Designing a minibinder for a Nitrospirales response regulator

The target is a two-component system response regulator from Nitrospirales, or possibly one domain of it.

Target sequence: MNSNAENASESPSSGDSSDLPPPRILVVEDDAAAANVLSITLPKLGYVVAGTVSTGEAAIEHMKRERPDLAMMDIRLEGRMDGIKTAQIAQDQFDVPVVYMTAYTGTLAFQCVLGTDPRTQLSKPFTKRDIKAAIDLALSQAKLNNSNPPLAL

Starting binder sequence: SNVDLSGYSAAELMEMKAEMEEIYKSMYSYIKSNPQLSSEERSRRLRRLFYGYMEMEEAIRRALAQ

Modelled complex:
Amino acid sequence: MNSNAENASESPSSGDSSDLPPPRILVVEDDAAAANVLSITLPKLGYVVAGTVSTGEAAIEHMKRERPDLAMMDIRLEGRMDGIKTAQIAQDQFDVPVVYMTAYTGTLAFQCVLGTDPRTQLSKPFTKRDIKAAIDLALSQAKLNNSNPPLAL
Amino acid sequence: SNVDLSGYSAAELMEMKAEMEEIYKSMYSYIKSNPQLSSEERSRRLRRLFYGYMEMEEAIRRALAQ
């Protein structure tokens, strides 16, 4: 129980957020230990784990059956479909926002090529606070984009 | 637009270059093959990708020359 994170000040009491279902997060990660840690951590942060899958193909099949609110996506997945292509499909075909998880050396420098807000990228190793901040921002940006479609990237 | 790569070693910069090329190829392949994109949207995404790639490639090259 995080004393600083427990305060009702994080949840707008006037907004009555307790009536909204928690966001459902799909974890796309081929490292089983990392996926397990996320599966334990995400519920403690107020999210529901929609599933954990280890390949891009499995992620797409999951989204066809049940659209999650967000996908946490390891940028480097083993196999034929990498995490970047998987994320592009998730965004374009399913309207699922993505938080990249990466061990790449220059995460912030890749903003120009990835075209995403670096604050929604998680550089390994990352903390629970980092996870919550990235997911909440990505969900907020997705909601804003649906109301005000992006003019250009 | 001004990418600062000071503080990275030459080995790290070379790794970043390889990582960036990997990302570029994947995104390029997706954009070219996505049937849902209009011609205008495809062109816009390809230009954005190429500009971002060139900006990063230049920044890495300048840092390696230090």

Every structure and binding outcome described here comes from computational prediction, not from measurement.

1. Problem: What do S26L and M27E do in the binder's first helix? Solution: They are predicted to impair binding severely, so the starting design stays. Binder Ser26 hydrogen-bonds to target Asp82, and binder Met27 lies against target Ile84, Val113 and Leu114. The variant cannot be placed reliably. Removing a hydroxyl and bringing a charge to a nonpolar patch could both contribute.

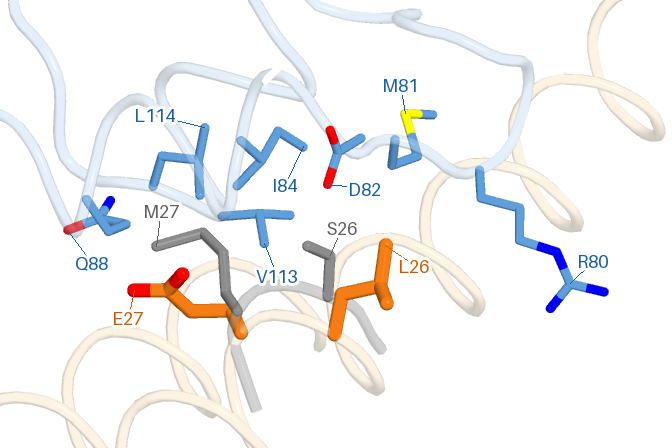
S26L and M27E near target Asp82, Ile84, Val113 and Leu114, with old side chains gray, new ones orange and target residues blue. Throughout, dashed lines are the polar contacts of just the one model drawn; the text goes by what most predictions agree on, which may be fewer bonds.

2. Problem: How does Y30S, farther along that helix, affect binding? Solution: It is expected to reduce affinity greatly and is dropped. Binder Tyr30 rests on target Gln88, Ile89 and Asp92, hydrogen-bonding to Asp92 and the Gln88 backbone. With serine, no dependable binding arrangement emerges. Its hydroxyl probably falls short of those partners, and it has no ring to cover the surface.

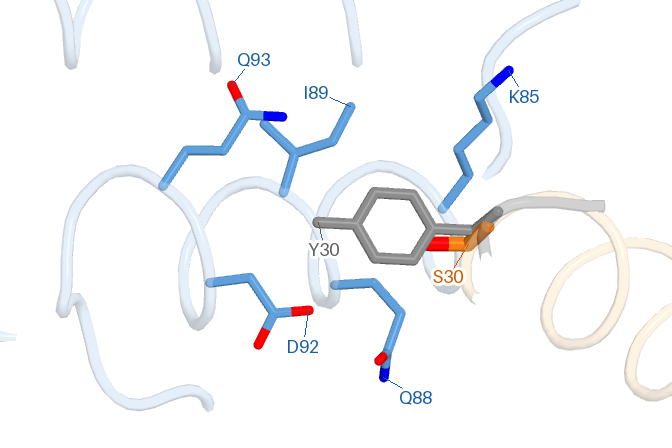
Y30S beside target Gln88, Ile89 and Asp92.

3. Problem: What follows from M56L in the binder's second helix? Solution: Predicted affinity is essentially unchanged, and methionine stays. Leucine still meets target Ala109 but trades target Val113 for Cys112. Elsewhere, binder Leu49 gains target Val113, while binder Glu19 loses target Tyr104 and Phe110. Either nonpolar side chain seems to serve here.

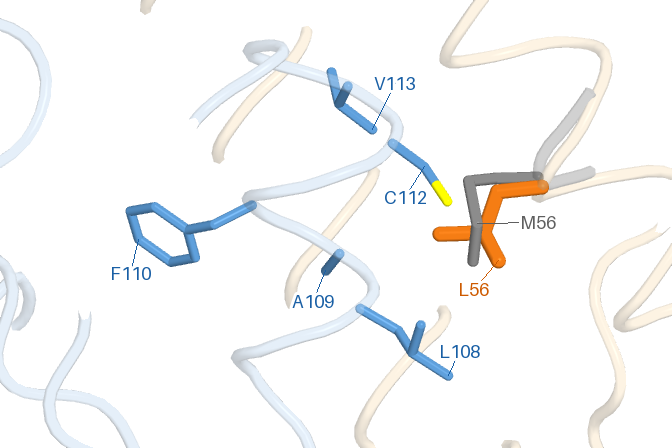
M56L with target Ala109, Cys112 and Val113.

4. Problem: What happens with I23A, in the binder's first helix? Solution: This variant is predicted to bind more tightly and becomes the best design so far. Binder Ile23 touches target Ile84, Tyr104, Phe110, Val113 and Leu114, of which alanine retains only Phe110. However, binder Tyr8 moves from target Thr105 to Tyr104 and Leu108, and binder Leu49 reaches target Val113. A smaller side chain may let the surrounding surfaces settle together more comfortably.

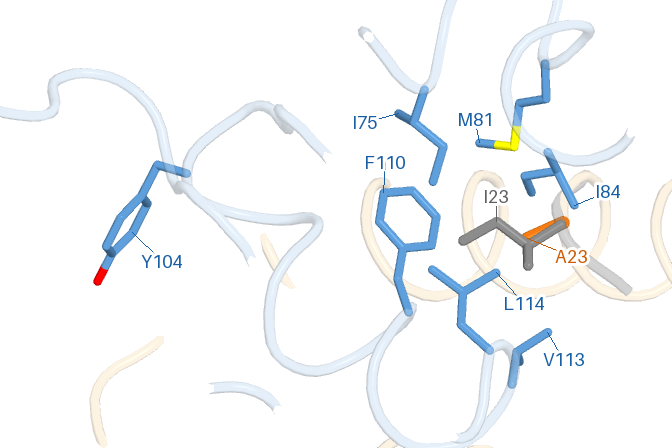
I23A among target Ile84, Tyr104, Phe110, Val113 and Leu114.

5. Problem: With binder Ala23 in place, what do E19F and M27L do? Solution: The pair is computed to be unfavorable and is set aside. Binder Phe19 meets target Ile75, Met81 and Phe110 but lacks glutamate's hydrogen bond to target Thr105. Binder Leu27 keeps methionine's partners and adds target Val113. Meanwhile, binder Tyr8 and Ala23 lose packing, so the new nonpolar contacts may come at the expense of the wider fit.

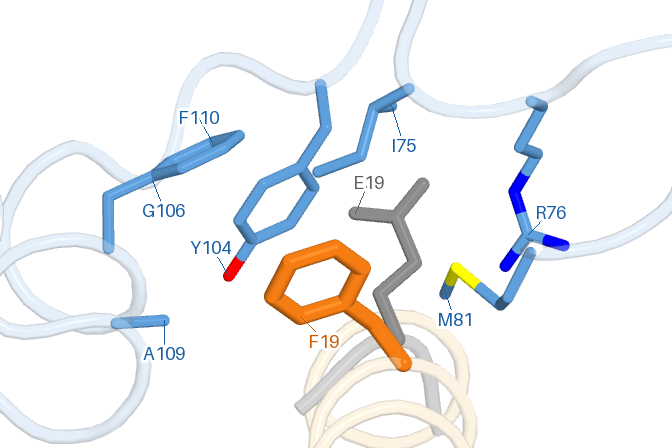
E19F near target Ile75, Met81 and Phe110.

6. Problem: How do L5E, in the binder's opening loop, and G52D, in its second helix, fare? Solution: They are predicted to destabilize the complex greatly and are discarded. Binder Leu5 only grazes target Leu108, as binder Gly52 does target Cys112. The variant has no trustworthy placement. Carboxylates may suit these nonpolar neighbors poorly, but such faint original contacts leave the cause uncertain.

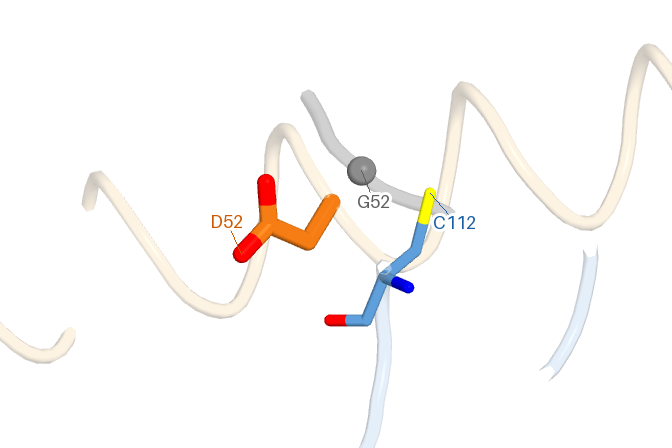
G52D next to target Cys112.

7. Problem: What is the effect of R48W in the binder's second helix? Solution: The variant is predicted to bind far more weakly, so arginine stays. Binder Arg48 skims target Val113, Leu114 and Gly115, whereas tryptophan presses against target Cys112, Gly115 and Leu151. Binder Tyr8, Ser26 and Met56 lose their packing with target Tyr104, Ile84 and Cys112, respectively. The bulky ring may gain its place by disturbing other parts of the interface.

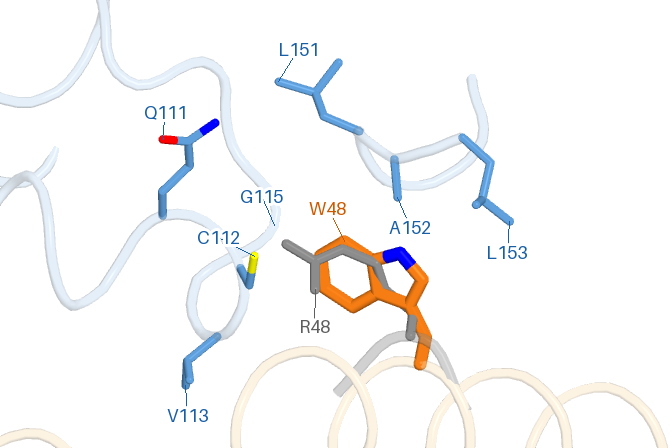
R48W with target Cys112, Gly115 and Leu151.

8. Problem: What comes of combining M27Y and G52I? Solution: A large loss of affinity is expected, and the pair is dropped. In the best design so far, binder Met27 contacts target Ile84, Gln88 and Leu114, and binder Gly52 sits close to target Cys112. No reliable complex emerges for the variant. Branched isoleucine might crowd a spot that glycine fits, although this step cannot separate the changes.

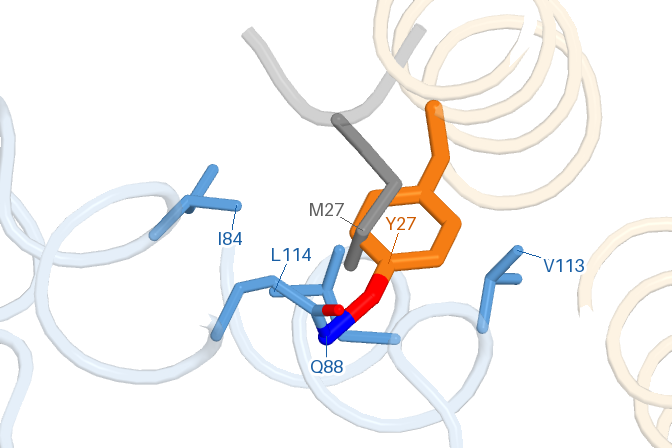
M27Y near target Ile84, Gln88 and Leu114.

9. Problem: What about M27H and G52N at the same positions? Solution: These are computed to be strongly unfavorable and are not kept. Binder His27 holds target Ile84 and Gln88 but loses Leu114, while binder Asn52 only brushes target Cys112 and Leu153. Binder Tyr8 also leaves target Tyr104. The more polar histidine may cover this patch less well than methionine, but either change could be responsible.

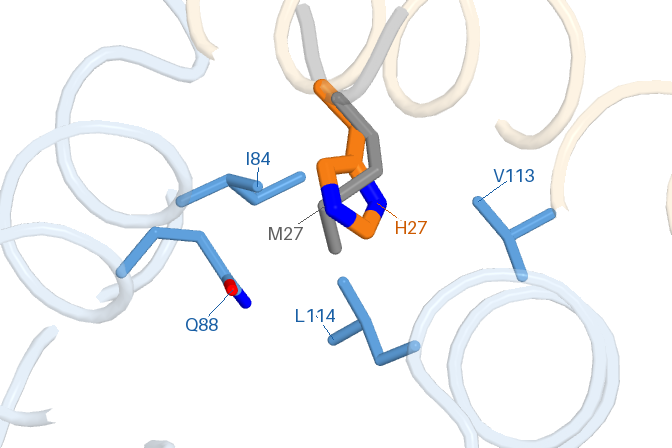
M27H beside target Ile84, Gln88 and Leu114.

10. Problem: How does the binder respond to Y24F and Y30F? Solution: They are predicted to impair binding sharply, and both tyrosines stay. Binder residue 24 hardly reaches target Val113 in either form. Binder Phe30 still lies on target Gln88 and Ile89, but loses the Gln88 backbone hydrogen bond and its contact with target Asp92 altogether. The hydroxyl of binder Tyr30 is thus the likelier loss to matter, though it is not isolated here.

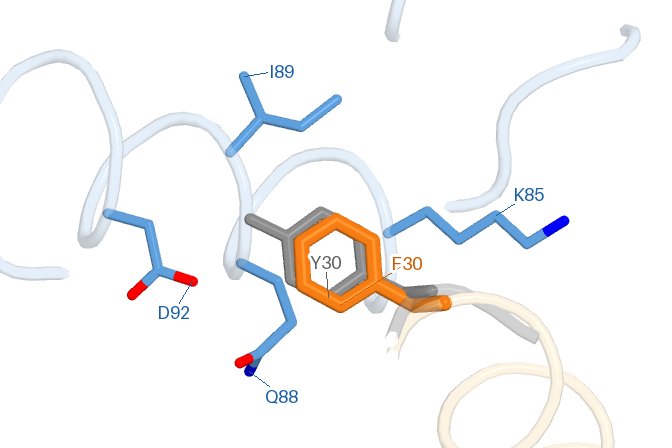
Y30F with target Gln88, Ile89 and Asp92.

11. Problem: What does the charge reversal E55R do in the binder's second helix? Solution: It is computed to be roughly neutral, so glutamate remains. Neither side chain makes a lasting contact with the target, which probably explains why the sign of the charge matters so little.

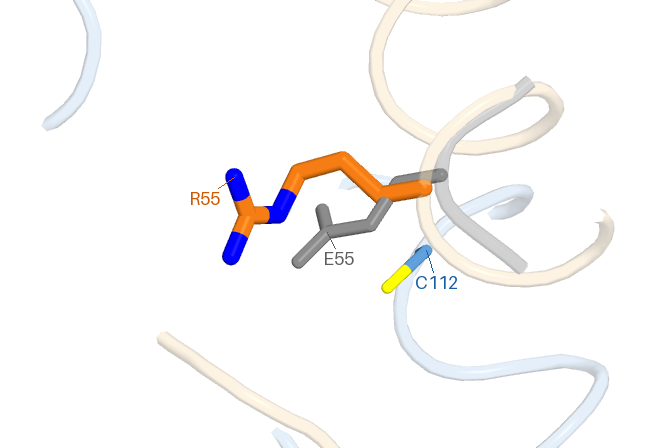
E55R shown with target Cys112.

12. Problem: What does G52N do alone? Solution: It is expected to reduce affinity and is left out. Asparagine turns glycine's faint touch on target Cys112 into real packing, and binder Glu19 gains a salt bridge to target Arg76. Yet binder Tyr8 loses target Tyr104 and Leu108, and binder Met27 loses target Leu114, suggesting that a side chain here shifts the binder. The predicted penalty is smaller than in step 9, implying that M27H adds a cost there.

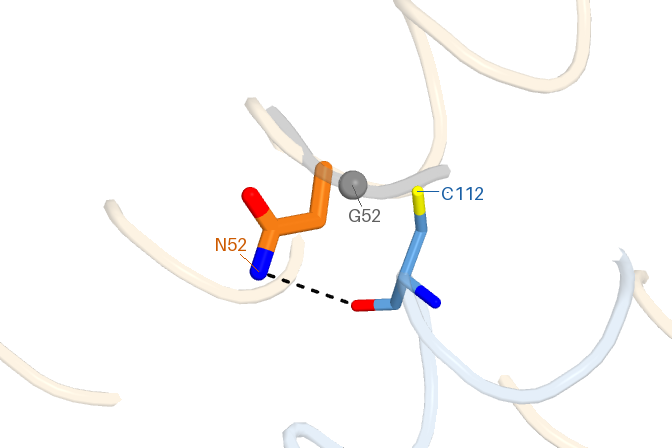
G52N beside target Cys112.

13. Problem: How do Y8F, in the binder's opening loop, and A23M affect the complex? Solution: They are predicted to destabilize it markedly and are rejected. Binder Phe8 only skims target Thr105 and Leu108, where tyrosine lies against target Tyr104 and Leu108. Binder Met23 extends beyond target Phe110 to Ile84, Val113 and Leu114, but binder Tyr30 loses its bond to the target Gln88 backbone and binder Leu49 leaves target Val113. Renewed bulk may prop the surfaces apart, consistent with step 4, though Y8F could also contribute.

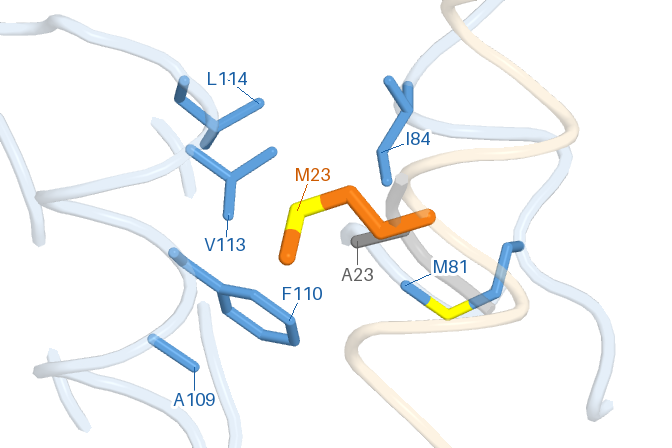
A23M among target Ile84, Phe110, Val113 and Leu114.

14. Problem: What results from E22Y with M27Y in the binder's first helix? Solution: Together they are predicted to improve binding, and both join I23A in the best design so far. Binder Glu22 forms a salt bridge with target Arg76 and touches target Met81. Tyrosine instead hydrogen-bonds to the target Ile75 backbone and lies against target Arg76, Asp82 and Ile84, while binder Glu19 takes over the salt bridge. Binder Tyr27 keeps target Gln88 and Leu114 but releases Ile84. The pair may benefit from adding ring packing while preserving a charge pair. Its acceptance also points toward G52I as the difficulty in step 8.

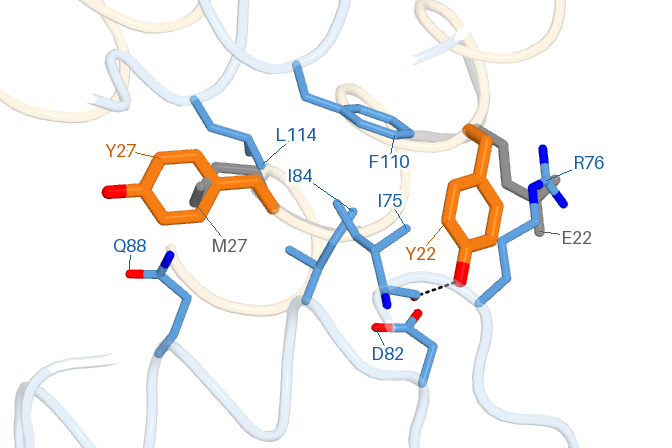
E22Y and M27Y with target Ile75, Arg76, Asp82, Ile84, Gln88 and Leu114.

15. Problem: What do E19D and M20A do to this design? Solution: They are expected to enhance affinity, and both are carried forward. Binder Asp19 preserves the salt bridge to target Arg76 and the packing on target Gly106 and Phe110. Binder Met20 rests on target Val113, whereas alanine scarcely reaches it or target Ala109. Binder Glu15 gains a hydrogen bond to target Thr105, and binder Tyr22 reaches target Phe110. Shorter side chains may let the helix seat better, though neither change can be credited alone.

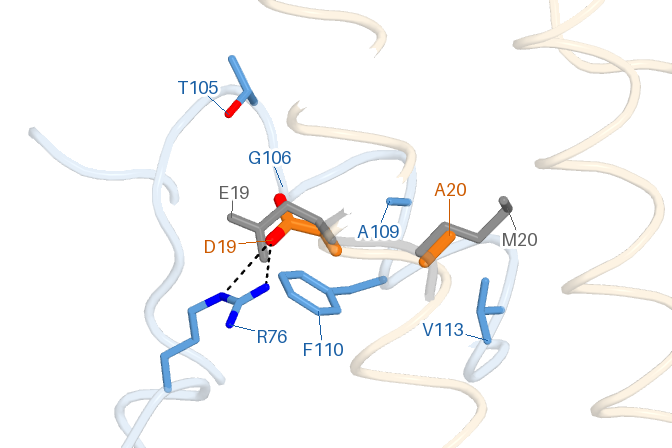
E19D and M20A near target Arg76, Gly106, Ala109, Phe110 and Val113.

16. Problem: What happens when A20F follows? Solution: The variant is predicted to bind much more weakly, so alanine stays. Phenylalanine makes fuller contact with target Ala109 and Val113. However, the contacts just gained by binder Glu15 and Tyr22 disappear, and binder Tyr8 loses target Leu108. The ring plausibly acts as a wedge, filling its own site while loosening others.

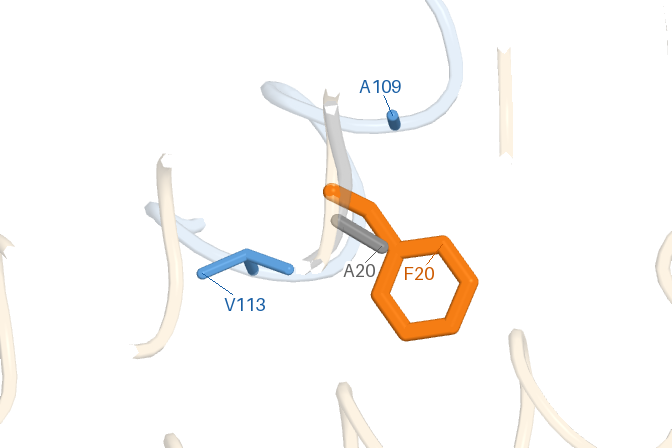
A20F beside target Ala109 and Val113.

17. Problem: How do E12K and R45Y, one in each binder helix, fare? Solution: The combination is computed to be highly unfavorable and is dropped. Binder Glu12 lies against target Thr105, and binder Arg45 forms a salt bridge with target Asp92. The variant's position on the target is too uncertain to read contacts from. Neutral tyrosine cannot replace that charge pair, a possible cause, but the charge reversal may matter too.

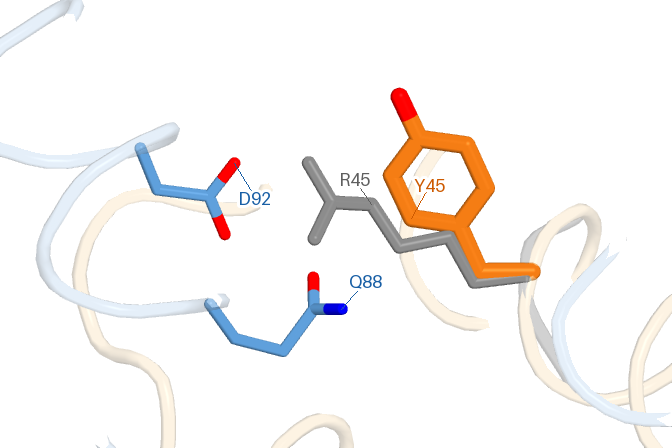
R45Y near target Gln88 and Asp92, with the variant overlaid on the earlier design's pose.

18. Problem: What do G52R and M56E do in the binder's second helix? Solution: They are expected to reduce affinity drastically, and neither is kept. Binder Gly52 lightly touches target Cys112 and Val113, while binder Met56 covers target Leu108, Ala109 and Cys112. No convincing bound arrangement is found. Arginine probably lacks room, and both new charges seem ill suited to this nonpolar face.

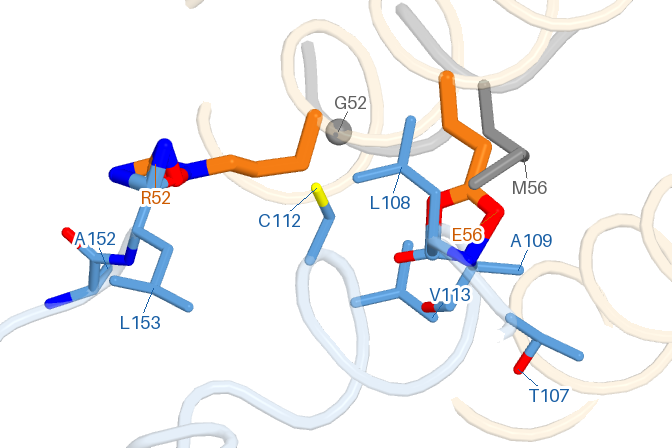
G52R and M56E with target Leu108, Ala109, Cys112 and Val113.

19. Problem: What is the effect of Y27F with Y30G? Solution: The pair is predicted to impair binding greatly, leaving the best design so far in place. Binder Phe27 retains target Gln88 and Leu114, adds target Ile84 and hydrogen-bonds through its own backbone to that glutamine. Binder Gly30 merely brushes target Lys85 and Gln88, giving up tyrosine's packing and hydrogen bonds. Given step 2, that is the likely cause, despite a new hydrogen bond from binder Asn34 to target Asp92.

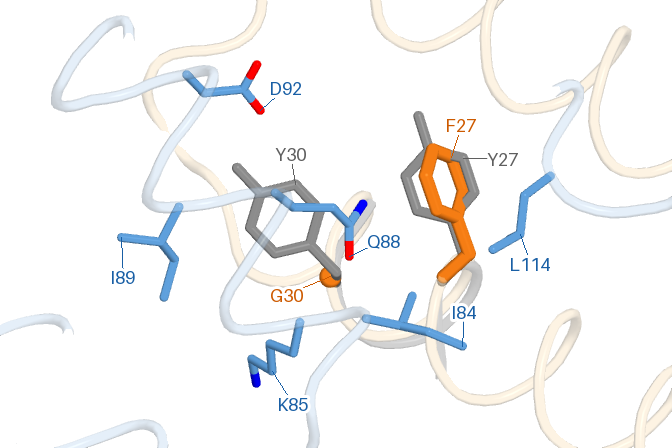
Y27F and Y30G among target Ile84, Gln88, Ile89, Asp92 and Leu114.

The best design overall comes from step 15 and carries E19D, M20A, E22Y, I23A and M27Y. It is predicted to bind far more tightly than the starting design, and its interface is modelled with confidence.

Final binder sequence: SNVDLSGYSAAELMEMKADAEYAYKSYYSYIKSNPQLSSEERSRRLRRLFYGYMEMEEAIRRALAQ

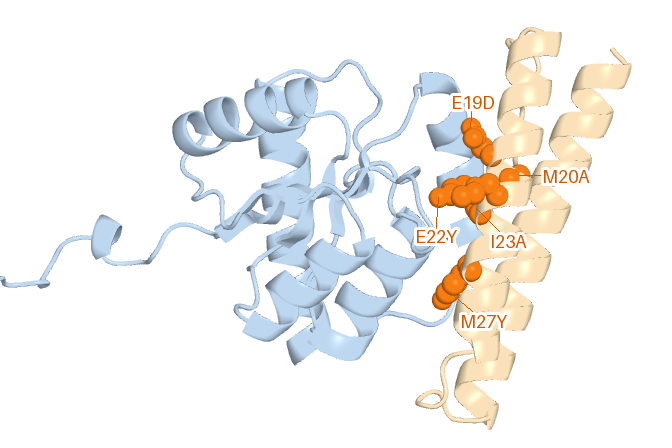
The whole final complex, with the target pale blue, the binder pale orange and side chains that differ from the start as orange spheres.

The predictions favor a binder whose first helix combines tyrosines with small residues. Binder Tyr30 has the clearest support, offering a ring and a hydroxyl to the site formed by target Gln88, Ile89 and Asp92. Binder Tyr22 and Tyr27, favored as a pair, cover the regions around target Arg76 and Leu114. Facing target Ala109, Phe110 and Val113, alanine is preferred at binder positions 20 and 23. Around these, the favored design keeps charged and polar partners: binder Asp19 for target Arg76, binder Arg45 for target Asp92, binder Ser26 for target Asp82 and binder Glu15 for target Thr105, though none is tested alone. Binder Tyr8, Leu49 and a nonpolar residue at 56 complete the packing along the target helix from Tyr104 to Val113.

The predictions disfavor removing binder Tyr30, placing bulk at binder positions 20 or 23, putting tryptophan at 48 and replacing Gly52. Acidic residues at binder positions 27 and 56 also look unsuitable, on the evidence of paired changes only. On this target, a larger side chain that gains contacts locally often costs predicted affinity when contacts elsewhere give way.